Researcher: The target is the biopolymer transporter ExbD from Chloroflexota, possibly a single domain of it: MMSNNPDDFRIQSFDTPKLYELRVDGRLGRESASWFEDMTLTVDESTSPVQTVIQGHIRDEAALYGLISRIRDLGLTLLSVNRVEKEEDS

The starting binder is a nanobody: QVQLQESGGGLVQAGGSLRLSCAASGYTSSITLMGWYRQAPGKEREFVAAILRGGRTKYADSVKGRFTISRDNAKNTVYLQMNSLKPEDTAVYYCAAEVSGYEALEYWGQGTQVTVSS

Structure prediction before any mutation:
């Protein structure tokens, strides 16, 4: 087999994780934050009121809705959902 | 402010069951989750179970299949049903609540003793 071009082409369509940034109102306690251990959490104190920024790679749309569902189950106010574009192939 | 009142602890034989209750009062609308922790003599306090405001639950591995956490929405009360109790479950059990907001705050109950005899 000389090349796997068709396989490479298909793999990049929907299986590449994308970087997302979600913002919720307020600060989270330690146990609440543990529900996002697959993500990076930081506090943005430059906003009023303060916000918690939840950032990380999300494999697909179902995983994104799962993350949003956890935010809802904690009763947090979701302020924004943004996909951060990756740099073009390095 | 949130106040937590625990009840239901006691002495029980191994293999028995016990149900703990924790009633929350005050400004409960900001509670993100409630849960149970326990502390045995000479050991650090450890996580037992939590229930999110939306009803999703999480358990420590040592209690899965034996303990069930639940919530009565109308009473702002969380329960811990403890079945198949073992002597190593002996501890002071604490109810806790977390609040989100400008500050992240924790509230704790006074603790209730659970003693499991062989």
């Amino acid at each position: 087999m000389m090349s796997n071009n068709p396989d490479d082409f298909r793999i990049q369509s929907f299986d590449t994780p994308k970087l997302y940034e979600l913002r919720v109102d307020g600060r989270l306690g330690r146990e609440s934050a543990s529900w996002f251990e697959d993500m990076t959490l930081t506090v943005d104190e430059s906003t009023s009121p303060v916000q918690t920024v939840i950032q990380g790679h999300i494999r697909d749309e179902a995983a994104l809705y799962g993350l949003i569902s956890r935010i809802r189950d904690l009763g947090l106010t979701l302020l924004s959902v943004n996909r951060v574009e990756k740099e073009e192939d390095s | 402010q949130v106040q937590l009142q625990e009840s239901g602890g006691g002495l029980v034989q191994a293999g028995g069951s016990l149900r703990l209750s924790c009633a929350a009062s005050g400004y409960t609308s900001s509670i993100t989750l409630m849960g149970w922790y326990r502390q045995a003599p000479g050991k650090e306090r450890e996580f037992v179970a939590a229930i999110l405001r939306g009803g999703r639950t999480k358990y420590a591995d040592s209690v899965k299949g034996r303990f069930t956490i639940s919530r009565d929405n109308a009473k702002n009360t969380v329960y811990l049903q403890m079945n198949s109790l073992k002597p190593e479950d002996t501890a002071v059990y604490y109810c806790a609540a977390e609040v989100s907001g400008y500050e992240a705050l924790e509230y704790w109950g006074q603790g209730t003793q659970v003693t499991v005899s062989s």

Where does it sit?

Modeller: Against the target's helical residues Glu31, Ser32, Trp35, Asp73 and Leu74, and the loop around Arg27. The binder's CDR1 touches target Ser32, CDR2 covers Trp35 and Asp73, and CDR3 follows the stretch from Arg27 to Ser32. Numbering is sequential along each chain, not by an antibody scheme. All structures and binding changes here are computational predictions, not observations.

Researcher: Taking that nanobody as the template, what does T57I+G101R do?

Modeller: The modelled interaction gets weaker. Binder Gly101 has a backbone hydrogen bond to target Arg27 that arginine loses, and binder Ala104 comes off target Leu28. Position 57 only grazes target Trp35 either way, so the CDR3 disturbance seems the likelier cause.

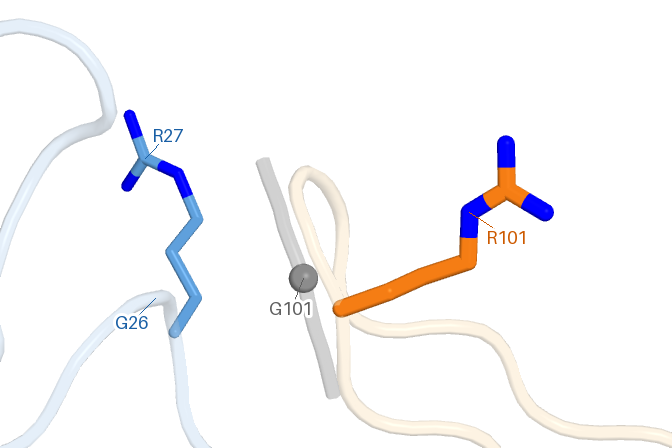
G101R beside target Gly26 and Arg27, with the old residue gray, the new orange and the target blue. Dashes in these pictures mark polar contacts in a single prediction; the discussion ignores those that don't recur across predictions.

Researcher: And L33D+G54K?

Modeller: That candidate is predicted to bind far worse, with no reliable placement. In the template, Leu33 rests against target Glu31 and Ser32, and Gly54 bonds to target Asp73's backbone. An aspartate beside Glu31 could be repelled.

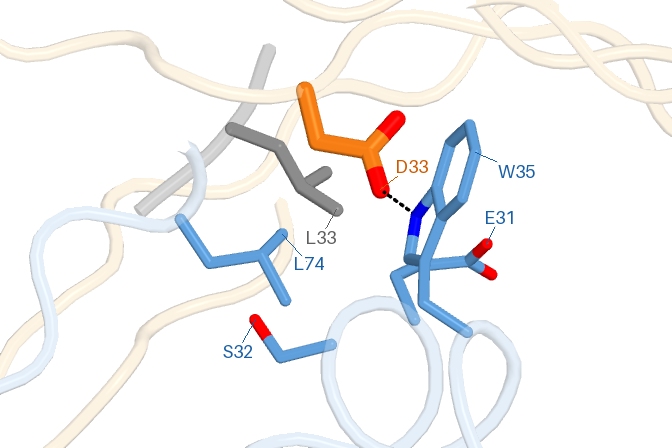
L33D near target Glu31, Ser32 and Trp35.

Researcher: What about T32H+R56F?

Modeller: The pair is predicted to be very harmful. Phe56 cannot keep binder Arg56's salt bridge to target Asp73, and His32 trades threonine's hydrogen bond with target Ser32 for one to Asp73's backbone. The binder shifts, and its new contacts apparently fail to compensate.

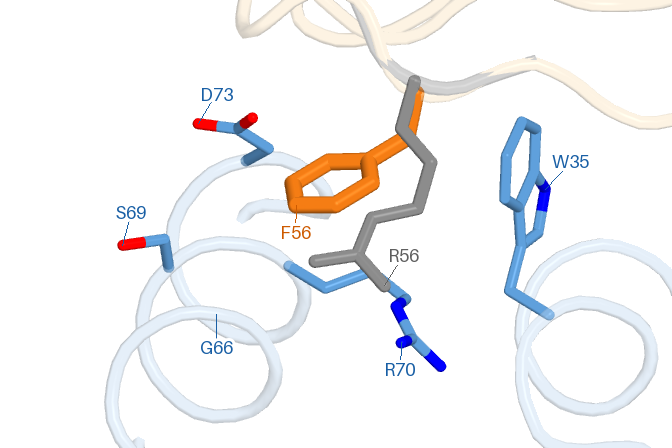
R56F among target Trp35, Ser69, Arg70 and Asp73, with the old binder laid onto the new pose.

Researcher: How does L33F+G54R fare?

Modeller: The modelled interaction gets much weaker. Both changes add bulk where the binder meets the target, at Glu31 and Ser32 and at Asp73. Crowding is plausible, but there is no trustworthy structure to show it.

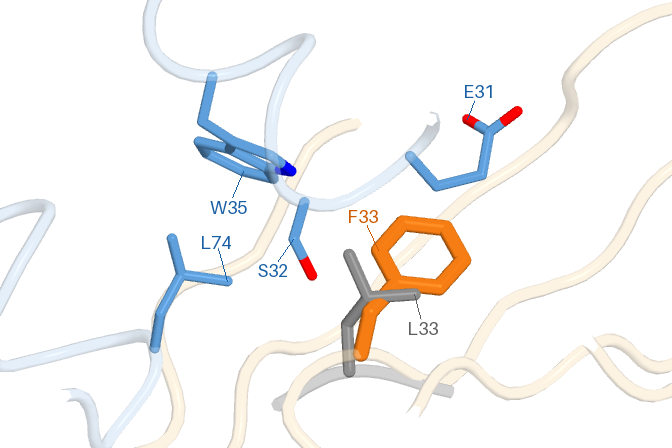
L33F near target Glu31, Ser32 and Leu74.

Researcher: E98L+G101L?

Modeller: It is predicted to bind far worse, and its position is uncertain. Binder Glu98 hydrogen-bonds to the backbone of target Arg30, Glu31 and Ser32, and to Ser32's side chain. A carboxylate suits the exposed amides at a helix's start, which leucine cannot satisfy. Replacing Gly101 may also contribute.

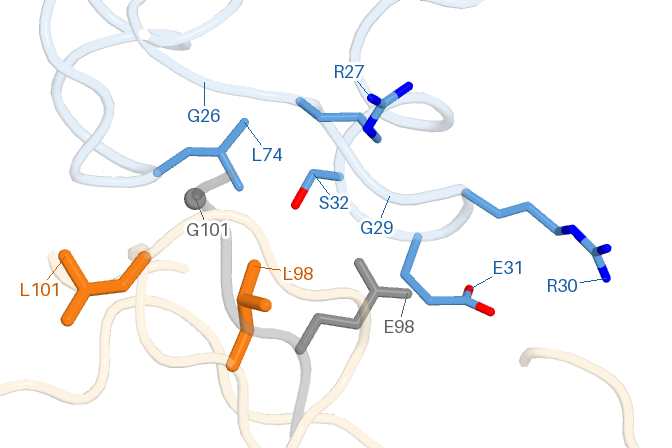
E98L+G101L along target Arg27 and Arg30 to Ser32.

Researcher: What happens with R56Y+T57R?

Modeller: These changes are predicted to be very harmful, leaving no dependable pose. Tyrosine removes the charge that pairs with target Asp73, and an arginine one position along apparently cannot stand in.

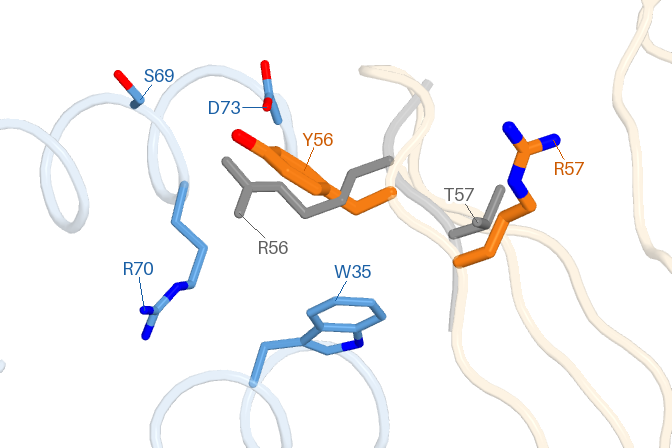
R56Y+T57R near target Trp35 and Asp73.

Researcher: And with L52F+S100K?

Modeller: Much worse binding is predicted, without a clear geometry. Binder Leu52 nestles among target Trp35, Asp73 and Leu74, where a ring may not fit. Ser100 only brushes target Arg27, but lysine could bring like charges together.

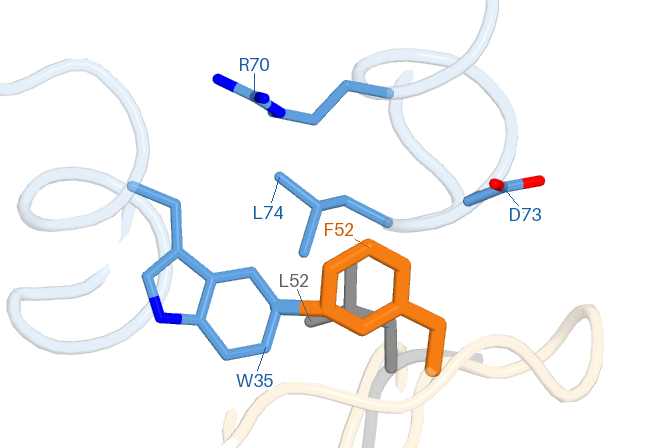
L52F among target Trp35, Asp73 and Leu74.

Researcher: What about G54S+Y102S?

Modeller: The modelled interaction gets stronger, and this becomes the template. Binder Ser54 keeps the backbone bond to target Asp73 and adds packing and another hydrogen bond there, as suits a small hydroxyl beside a carboxylate. Binder Arg56 settles against Asp73 while losing its bond to target Ser69. Ser102 retains the backbone bond to target Arg27, so tyrosine's lost contact with target Val50 looks dispensable. Neither change can be credited alone.

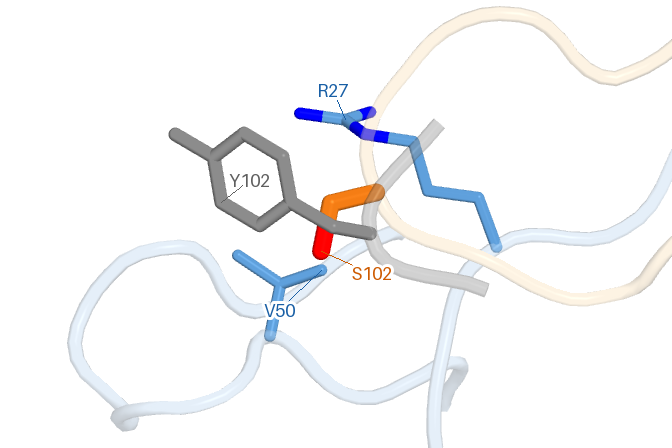
Y102S beside target Arg27 and Val50.

Researcher: How does L105Y+E106L do?

Modeller: It is predicted to be helpful, and both changes join the template. Binder Glu106 hardly reaches target Arg30, whereas Leu106 lies against target Glu31, perhaps helped by the removal of a nearby negative charge. Position 105 has no steady contact before or after. Binder Ser100 gains a hydrogen bond to target Arg27's backbone, though Glu31 loses binder Phe47's packing and Lys58's salt bridge.

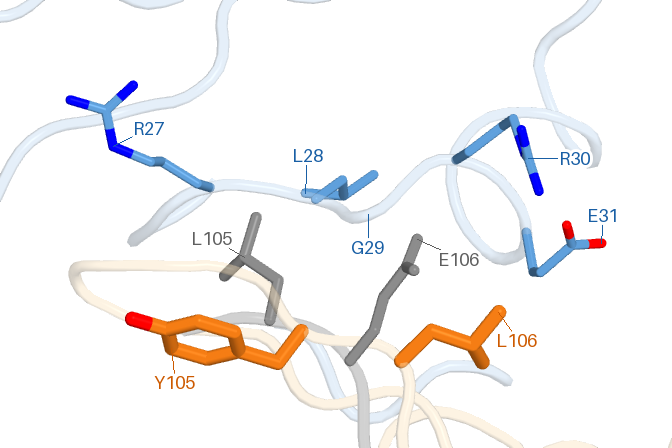
L105Y+E106L beside target Arg27 to Glu31.

Researcher: R53K+E98S?

Modeller: This candidate is predicted to bind far worse and cannot be placed reliably. Binder Arg53 holds target Asp73 through its backbone, which lysine could also do. Suspicion falls on Ser98, probably too short to reproduce glutamate's hydrogen bonds.

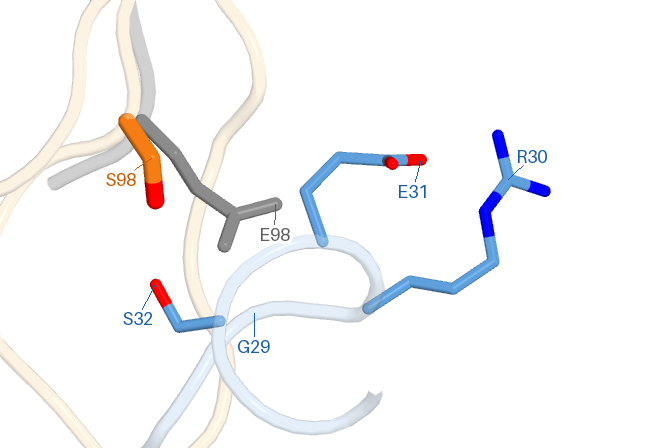
E98S near target Gly29 to Ser32, with the candidate laid onto the earlier design's pose.

Researcher: What does L33Y+K58Y do?

Modeller: The modelled interaction gets much weaker. Binder Tyr33 touches target Glu31 but no longer Ser32, while position 58 still meets target Trp35. Binder Arg56 leaves Trp35 and Glu98 loses its bond to target Arg30, suggesting that the rings unsettle their neighbours.

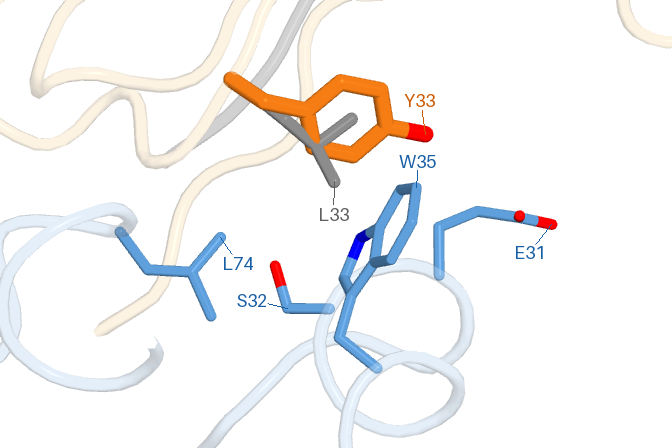
L33Y near target Glu31, Ser32 and Trp35.

Researcher: And T32I+R56G?

Modeller: They are predicted to be very harmful, and no convincing pose emerges. Isoleucine lacks the hydroxyl for bonding to target Ser32, and glycine has no side chain to cover target Trp35 or pair with Asp73.

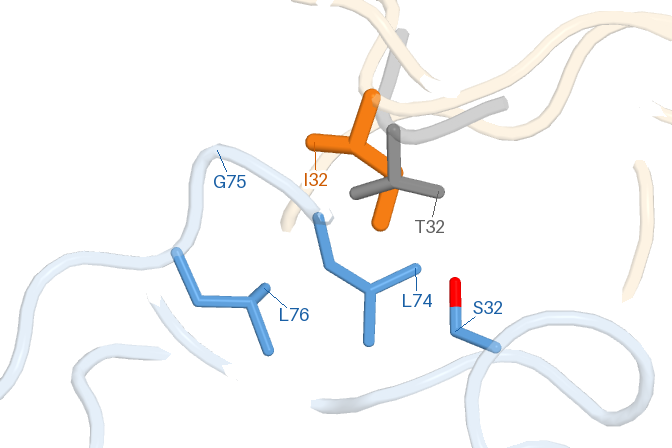
T32I beside target Ser32 and Leu74.

Researcher: How about S54D+K58R?

Modeller: It is predicted to bind much worse. Binder Asp54 gains a salt bridge to target Arg72 but sets a negative charge against target Asp73, where serine offers a hydrogen bond. Binder Arg56 also comes near target Arg70. With position 58 still on target Trp35, repulsion is the likelier explanation.

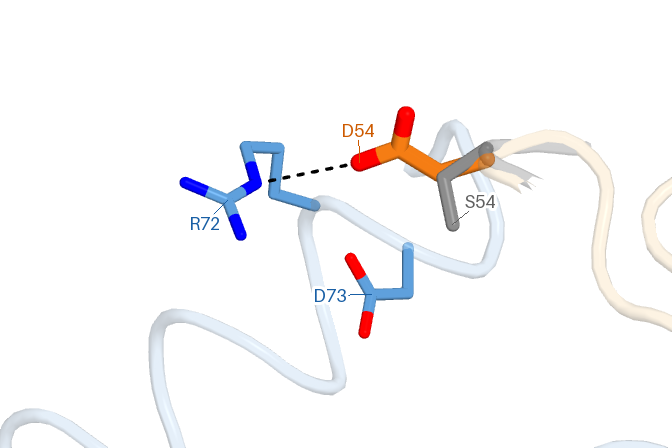
S54D beside target Arg72 and Asp73.

Researcher: L52T+R56K?

Modeller: The modelled interaction gets weaker. Binder Thr52 keeps leucine's packing partners and adds a hydrogen bond to target Asp73's backbone. Lys56 still touches target Trp35 and Asp73 but loses the salt bridge, so positive charge alone may not replace arginine's shape and reach.

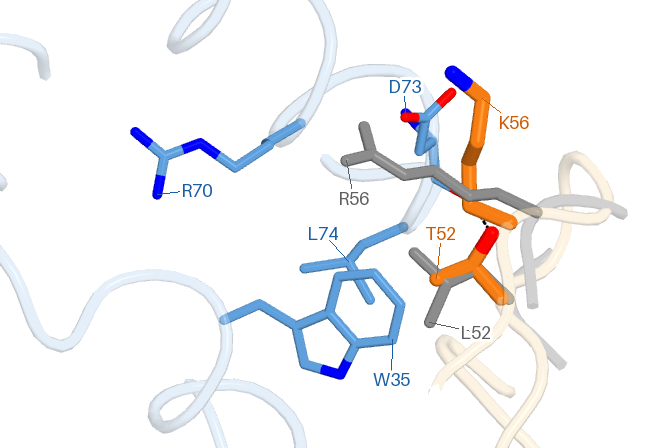
L52T+R56K among target Trp35, Asp73 and Leu74.

Researcher: What comes of S100D+G101W?

Modeller: Far worse binding is predicted, with the arrangement unresolved. Binder Ser100 and Gly101 both bond to target Arg27's backbone, a close approach that tryptophan might block despite any attraction between aspartate and that arginine.

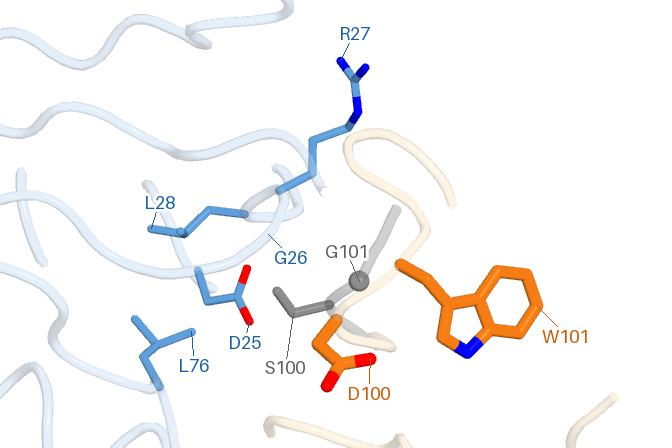
S100D+G101W beside target Asp25 to Leu28.

Researcher: And T32L+S102N?

Modeller: The pair is predicted to be harmful. Binder Leu32 touches target Leu74 and Leu76 but gives up the hydrogen bond to target Ser32. Asn102 keeps the bond to target Arg27 and adds contacts with target Pro49 and Val50. The missing hydroxyl may outweigh those gains.

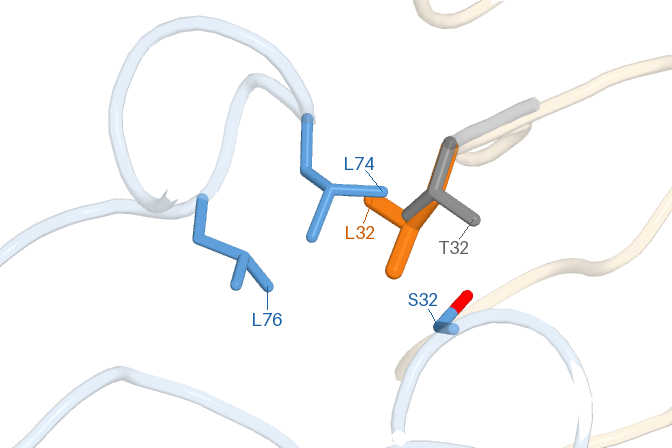
T32L near target Ser32, Leu74 and Leu76.

Researcher: What about L33Y+R53T?

Modeller: It is predicted to bind worse. Binder Thr53 preserves the backbone bond to target Asp73, while Tyr33 again loses contact with target Ser32. That points toward tyrosine fitting poorly, without isolating it.

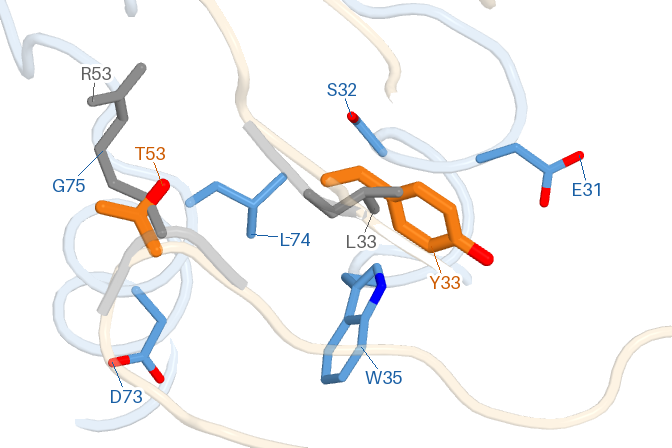
L33Y+R53T near target Glu31, Ser32 and Asp73.

Researcher: How does S54G+E98Y fare?

Modeller: The modelled interaction gets far weaker, with no credible placement. Glycine removes the hydroxyl that engages target Asp73, and tyrosine replaces the carboxylate holding target Arg30 to Ser32. The starting nanobody tolerates Gly54, so Tyr98 probably costs more.

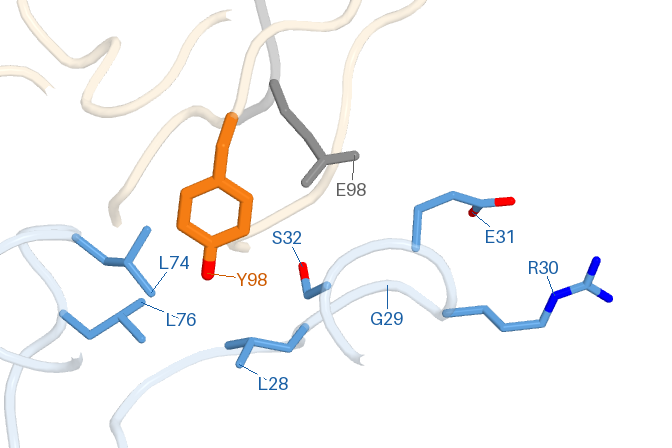
E98Y beside target Leu28 to Ser32.

Researcher: Which candidate comes out best overall?

Modeller: The one carrying G54S+Y102S+L105Y+E106L, which has a confidently modelled interface and is predicted to bind better than the start: QVQLQESGGGLVQAGGSLRLSCAASGYTSSITLMGWYRQAPGKEREFVAAILRSGRTKYADSVKGRFTISRDNAKNTVYLQMNSLKPEDTAVYYCAAEVSGSEAYLYWGQGTQVTVSS

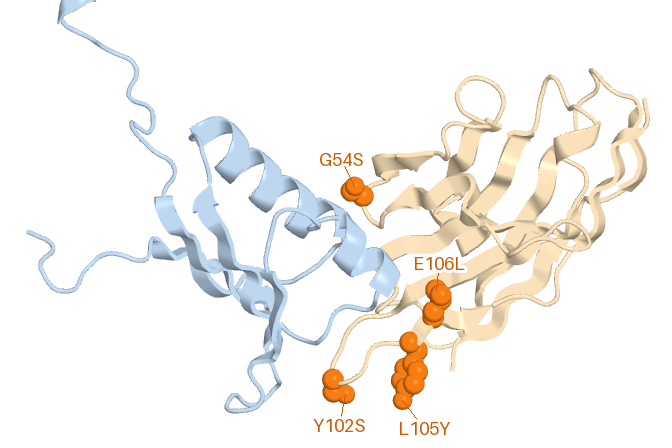
The final complex, target pale blue and binder pale orange, with the changed side chains as orange spheres.

Researcher: So what does this target want from a binder?

Modeller: The changes come in pairs, so single-position preferences are inferences. The predictions favor glutamate at binder position 98 to hydrogen-bond with target Arg30 to Ser32, and a small hydroxyl at 54 with arginine at 56 to engage target Asp73. They favor threonine at 32 for target Ser32, and leucine-sized side chains at 33 and 106 against target Glu31 and at 52 against target Trp35 and Leu74. Small residues at 100 to 102 suit the backbone bonding around target Arg27.

They disfavor rings at binder positions 33 and 52, bulk at 101, acids at 33 or 54 beside the target's own acids, and replacing Thr32, Arg56 or Glu98. Extra contacts elsewhere do not appear to repay the loss of those three residues' polar bonds.